The target is thioredoxin from Actinomycetaceae.

Target sequence: MATLEITTENLQDTIEKNDIVFLDFWADWCPPCRAFGPVFEAASREHPEMVFGKVDTESQPALAAAFKITSIPTLVAFRGGKQVFAQPGALNAQGLGRVIAEVAQ

Starting binder sequence: DPNLSEEDREYLEFLRELLKNMSRPSFIVMIIRLRVDSPEVREAIKEVFREALKDREYDRDFVRRVMRRLEREGILDFSEVQ

Predicted structure:
């Protein structure tokens, strides 16, 4: 499944109706975000049972504030409606794969 | 408030909208847990609830239900808000 745009309008339903959700907090002006985006998108296709949501911090300042996003990109994960992971920094495919495996166990 | 950042004000306005819209209490509690460890934000969250109890735009019974849940889960104490 392709990535999903996350806003204040759909965040609640997204994390409550899906077992595993990853959030990529990003912005257009952020070069590491542009490097991480394709990695995140590829993972979304490898894991169609999970949701990969993108949070544009320029258009969703309330969400960036709620999650205390102080640097981008930042990866956040939810399992069963609860946040279980948060880490700033762009990951490569291997690093993201390890995080996905850890959240899924 | 003069001690709150722009980020803090964005967060608190989002929280107010969740309360006004009567979003699921579990979601509201999760959003509060994200920021409640900051002392300035913690006090501002309590003030959001104080204001909501006095403001007719909010459902008072719903606001109290969320407050009771926050107390049961040990997240916030509203003993001085009554």
């Amino acid at each position: 499944m392709a990535t999903l745009e996350i806003t204040t309008e759909n965040l609640q339903d997204t994390i409550e109706k899906n077992d595993i959700v990853f959030l990529d907090f990003w912005a257009d002006w952020c070069p590491p975000c542009r490097a991480f985006g394709p990695v995140f998108e590829a993972a979304s296709r490898e894991h169609p049972e999970m949701v990969f949501g993108k949070v544009d911090t320029e258009s969703q300042p309330a969400l960036a504030a709620a999650f205390k996003i102080t640097s981008i990109p930042t990866l956040v994960a939810f399992r069963g409606g609860k946040q279980v992971f948060a880490q700033p920094g762009a990951l490569n495919a291997q690093g993201l794969g390890r995080v996905i495996a850890e959240v899924a166990q | 408030d003069p001690n709150l950042s722009e980020e803090d004000r964005e967060y608190l306005e989002f929280l107010r909208e969740l309360l006004k819209n009567m979003s699921r209490p579990s979601f509201i509690v999760m959003i509060i847990r994200l920021r409640v460890d900051s002392p300035e934000v913690r006090e501002a969250i309590k003030e959001v609830f104080r204001e909501a109890l006095k403001d007719r735009e909010y459902d008072r019974d719903f606001v109290r239900r969320v407050m009771r849940r926050l107390e049961r889960e040990g997240i916030l104490d509203f003993s001085e808000v009554q």

All structures and binding outcomes here are computed, and none has been measured.

## Trial 1: Position 23

Ser23, in a binder loop, only grazes the target's Gln12. What does Ser23Lys do?

Prediction: The design ranks better and becomes the running best. Lys23 brushes the target's Glu9 and Gln12. A positive charge near Glu9 may help, although no salt bridge appears.

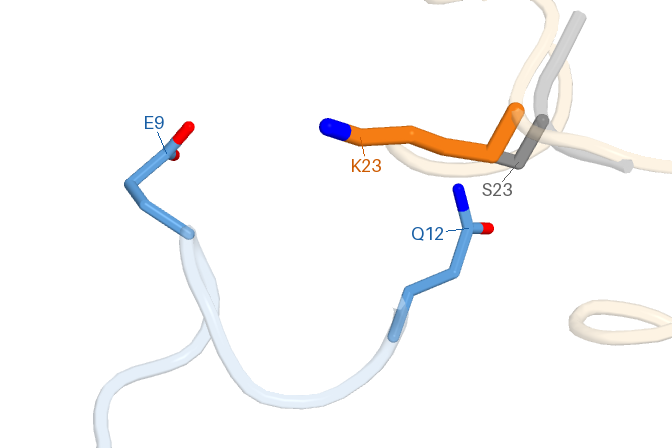
Ser23Lys near the target's Glu9 and Gln12, with the old side chain gray, the new one orange and target residues blue. Only one of the repeated predictions is pictured each time, with dashes for its possible hydrogen bonds; the discussion ignores those that don't recur across predictions.

## Trial 2: Position 24

The binder's loop residue Arg24 packs on the target's Gln12, hydrogen-bonds to it through the backbone, and forms salt bridges with Asp13 and Glu16. How does Arg24Ser fare?

Prediction: The modelled interaction gets stronger, and Ser24 is kept. The backbone bond survives, and serine hydrogen-bonds to the target's Glu16, which loses its bond to the binder's Ser26. A short, direct bond may suit this loop better than flexible salt bridges.

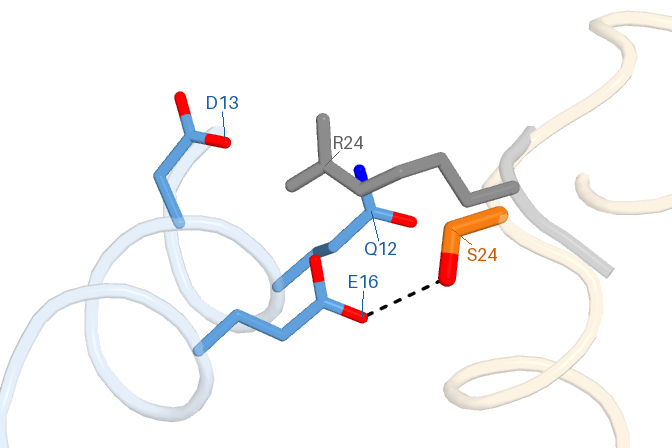
Arg24Ser with the target's Gln12, Asp13 and Glu16.

## Trial 3: Position 34

Leu34, in the binder's second helix, packs on the target's Ala66 and Phe67. What follows from Leu34Asn?

Prediction: This is computed to be highly unfavorable. Asn34 hydrogen-bonds to the backbone of Ala66 but gives up both packing contacts. The binder's Met30 and Ile31 gain contacts, apparently too little compensation in this setting.

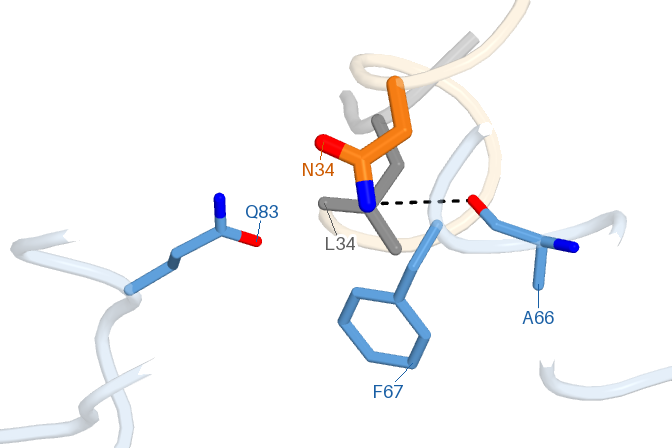
Leu34Asn with the target's Ala66, Phe67 and Gln83.

## Trial 4: Position 34 again

With the binder's Leu34 still resting on the target's Ala66 and Phe67, what about Leu34Gln?

Prediction: It ranks worse, so leucine stays. Gln34 keeps both contacts and hydrogen-bonds to the target's Gln83, while the binder's Glu10 loses the target's Ala65. The retained packing may explain why the setback is milder than with asparagine.

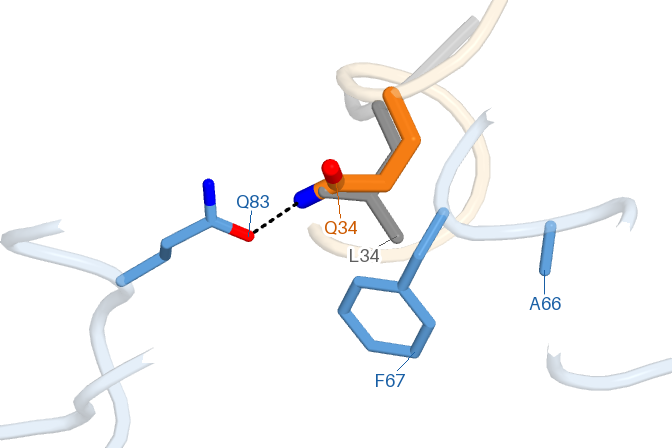
Leu34Gln with the target's Ala66, Phe67 and Gln83.

## Trial 5: Positions 23, 34 and 69

The binder's Lys23 now packs on the target's Gln12, Leu34 lies on Ala66 and Phe67, and Arg69, in the fourth helix, has no lasting target contact. How do Lys23Ala, Leu34Pro and Arg69Gln fare together?

Prediction: The set is expected to reduce affinity and is dropped. Ala23 hardly reaches Gln12, Pro34 packs on the target's Lys68 instead, and the binder's Ser24 loses its backbone bond. Proline may distort the helix, but its effect is not isolated.

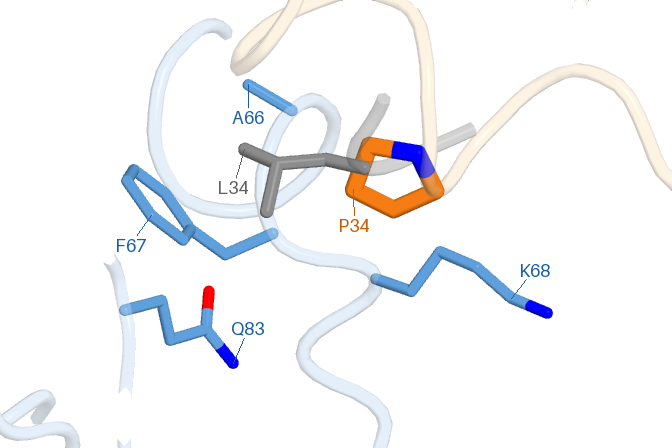
Leu34Pro with the target's Ala66, Phe67, Lys68 and Gln83.

## Trial 6: Positions 14, 27 and 35

The binder's first-helix Phe14 packs on the target's Thr8, Ala62, Leu63 and Ala66. In the second helix, Phe27 covers the target's Leu11, Gln12 and Ile15, while Arg35 packs on Ala66 and Lys68 and hydrogen-bonds to the Ala65 backbone. What do Phe14Met, Phe27Leu and Arg35Leu do?

Prediction: The design ranks far worse, with no reliable binding arrangement, and is discarded. Removing two broad rings and a hydrogen-bond donor probably strips away key anchors, though their separate contributions are unknown.

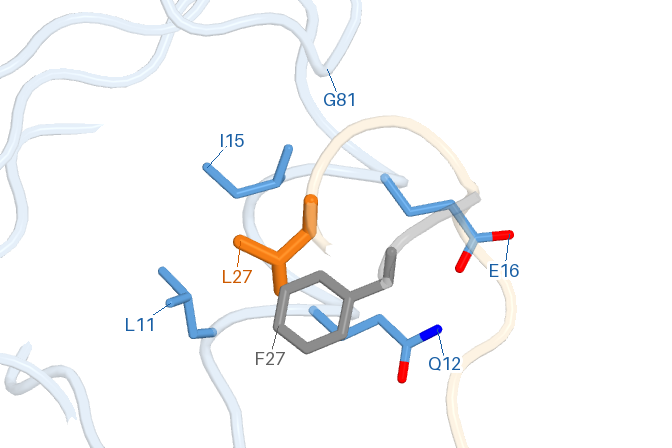
Phe27Leu with the target's Leu11, Gln12, Ile15 and Glu16.

## Trial 7: Positions 10, 30 and 34

The binder's first-helix Glu10 touches the target's Pro61, Ala62 and Ala65. In the second helix, Met30 meets the target's Phe78, and Leu34 meets Ala66 and Phe67. What comes of Glu10Ile, Met30Ile and Leu34Asn?

Prediction: The combination is computed to be favorable, and all three carry forward. Ile10 packs on Pro61 and Ala62, and Ile30 on Phe78. Asn34 now packs on Phe67 and hydrogen-bonds to the target's Gln83, while the binder's Ile31 gains Ala66. Since Leu34Asn alone ranks far worse, one or both isoleucines presumably change its setting or outweigh its cost.

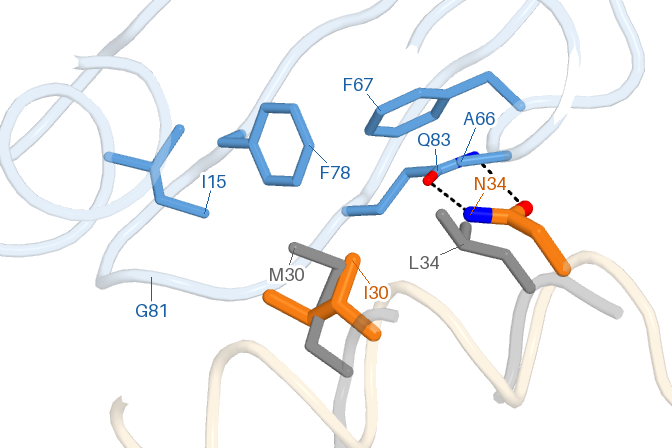
Leu34Asn and Met30Ile with the target's Ala66, Phe67, Phe78 and Gln83.

## Trial 8: Position 7

Glu7, in the binder's first helix, skims the target's Ala65. Does Glu7Ser matter?

Prediction: The ranking is essentially unchanged, and Glu7 stays. Serine makes the same faint contact, suggesting that this position contributes little.

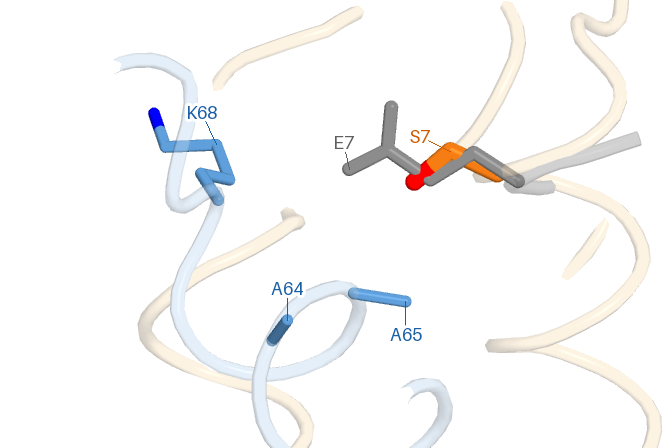
Glu7Ser near the target's Ala64, Ala65 and Lys68.

## Trial 9: Position 69

The binder's Arg69 makes no consistent contact with the target. What does Arg69Gln do alone?

Prediction: It is computed to be neutral and is not kept. Glutamine makes no consistent contact either, so the setback in trial 5 more likely came from the other replacements.

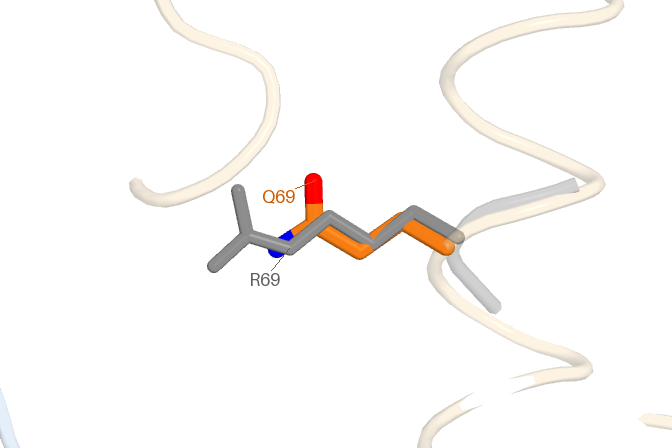
Arg69Gln, with no target residue close enough to draw.

## Trial 10: Position 31

Ile31, in the binder's second helix, packs on the target's Ala66 and Phe67. How does Ile31Phe fare?

Prediction: The modelled interaction gets much weaker, so Ile31 remains. Phe31 touches the same residues, leaving the drop unexplained by contacts alone. The ring may be too bulky here.

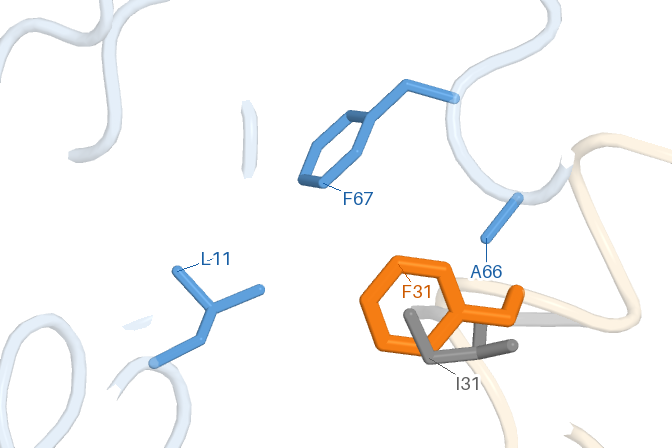
Ile31Phe with the target's Leu11, Ala66 and Phe67.

## Trial 11: Positions 7, 30 and 37

The binder's Glu7 grazes the target's Ala65, Ile30 packs on Phe78, and the loop residue Asp37 forms a salt bridge with the target's Lys68. What follows from Glu7Ile, Ile30Val and Asp37Tyr?

Prediction: These are expected to reduce affinity sharply and are dropped. No dependable complex emerges. Valine has less reach and tyrosine cannot form the salt bridge, so either could contribute.

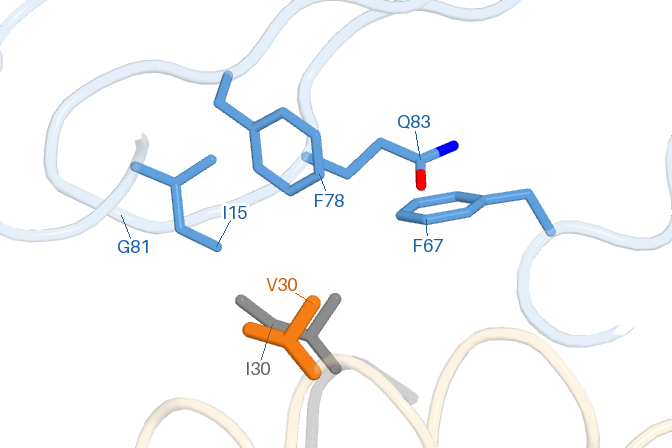
Ile30Val with the target's Ile15, Phe67 and Phe78.

## Trial 12: Positions 7, 11 and 35

The binder's Glu7 skims the target's Ala65, and first-helix Tyr11 packs on Ala66. Arg35 bonds to the Ala65 backbone and lies against Ala66 and Lys68. How do Glu7Asp, Tyr11His and Arg35Leu fare?

Prediction: The trio ranks far worse and is set aside, with its placement on the target uncertain. Leucine's side chain cannot make arginine's hydrogen bond, a plausible but unisolated cause.

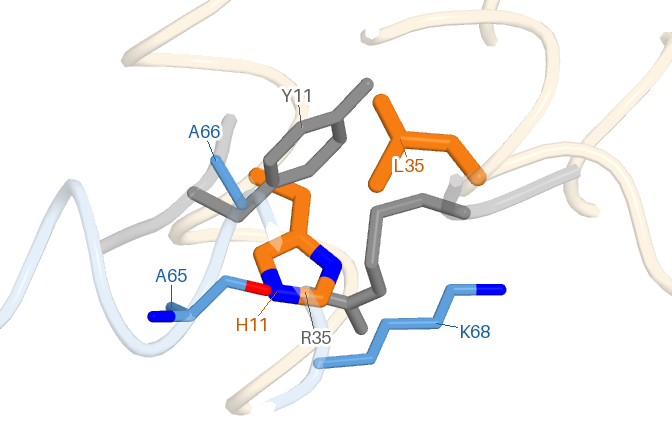
Arg35Leu and Tyr11His with the target's Ala65, Ala66 and Lys68.

## Trial 13: Positions 7, 24 and 35

The binder's Glu7 and Arg35 keep those same contacts, and Ser24 hydrogen-bonds to the target's Gln12 and Glu16. What about Glu7Val, Ser24Thr and Arg35Asp?

Prediction: The result is computed to be strongly unfavorable, without a trustworthy binding mode, and the running best stands. Every design lacking Arg35 has fared this way, which suggests that it matters, although other replacements always accompany its loss.

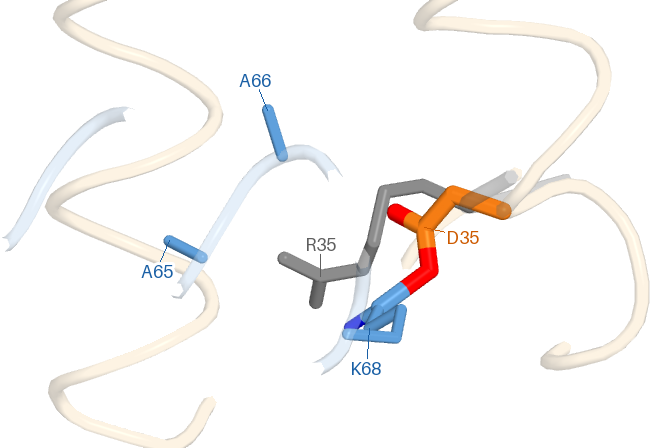
Arg35Asp with the target's Ala65, Ala66 and Lys68.

## Trial 14: Positions 1, 7 and 11

Asp1, at the binder's tip, has no stable target contact, Glu7 grazes the target's Ala65, and Tyr11 packs on Ala66. What do Asp1Ser, Glu7Ser and Tyr11Ala do?

Prediction: Together they are expected to enhance affinity, giving a new running best. Ala11 packs on Ala65, the binder's Ile10 trades the target's Pro61 for Ala65, and Asp37 gains packing on the target's Lys68. Glu7Ser alone is neutral and Ser1 makes no steady contact, so the smaller residue 11 may be letting the helix settle, though it is not tested alone.

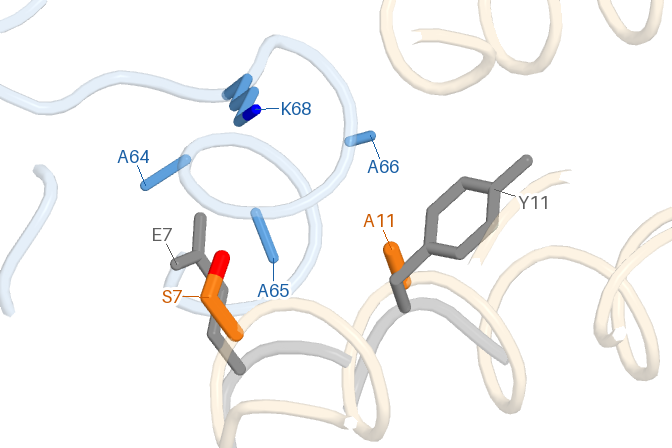
Tyr11Ala and Glu7Ser with the target's Ala65 and Ala66.

## Trial 15: Position 66

Val66, in the binder's fourth helix, has no lasting contact with the target. What does Val66Ala do?

Prediction: The modelled interaction becomes far weaker, and valine stays. The new alanine also makes no steady contact, yet the binder's Ile31 and Asn34 lose the target's Phe67, and Ser24 loses its backbone bond. A few contacts form elsewhere. Valine may support the fold that positions the binding residues.

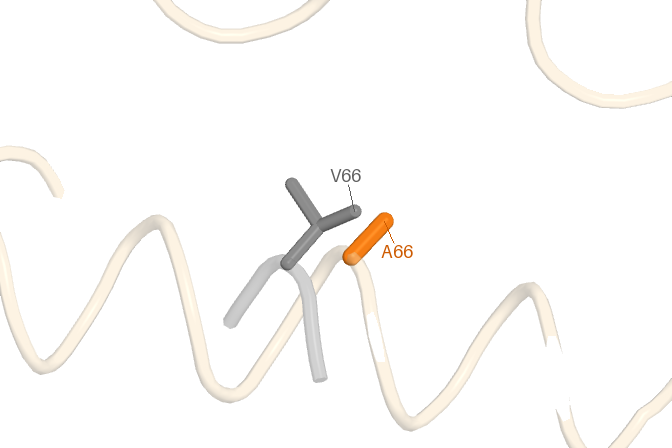
The binder's Val66Ala, with no target residue near enough to show.

## Trial 16: Positions 23, 36 and 57

The binder's Lys23 packs on the target's Gln12, while its loop residues Val36 and Glu57 make no regular target contact. How do Lys23Ser, Val36Pro and Glu57Gly fare?

Prediction: The design ranks much worse and is not kept. Ser23 only brushes Gln12, the binder's Phe14 and Arg35 lose the target's Ala66, and Ile31 loses Phe67. Undoing trial 1 probably costs something, and proline or glycine may reshape the loops.

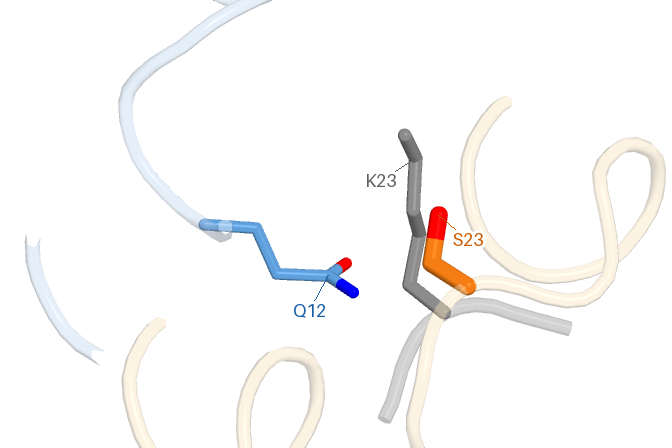
Lys23Ser beside the target's Gln12.

## What the predictions favor

The best design overall comes from trial 14. It ranks far better than the start and has a confidently predicted interface.

Final binder sequence: SPNLSESDRIALEFLRELLKNMKSPSFIVIIIRNRVDSPEVREAIKEVFREALKDREYDRDFVRRVMRRLEREGILDFSEVQ

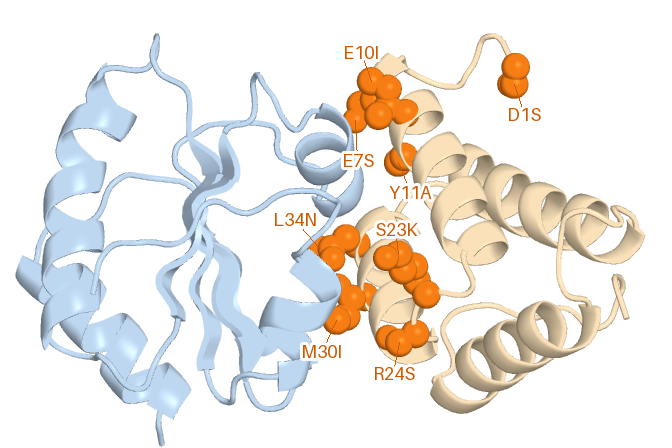
The final complex, with the target pale blue, the binder pale orange and side chains that differ from the start as orange spheres.

The predictions favor a largely nonpolar center. The binder's Phe14 covers the target's Thr8, Ala62, Leu63 and Ala66, and Phe27 covers Leu11, Gln12 and Ile15. Medium-sized isoleucines at binder positions 30 and 31 meet the target's Ala66, Phe67 and Phe78, while Ile10 and a small Ala11 face its Ala65.

Around this center, they favor polar binder residues: Lys23 against the target's Gln12, Ser24 bonded to Gln12 and Glu16, Arg35 bonded to the Ala65 backbone, and Asp37 paired with Lys68. Asn34, bonded to the target's Gln83, is favored only in the company of Ile10 and Ile30.

The predictions argue against a ring at binder position 31, a polar residue 34 introduced alone, and shrinking the binder's Val66. Replacing Phe14, Phe27, Arg35 or Asp37, or adding proline at 34 or 36, also looks risky, though that evidence comes only from combined replacements.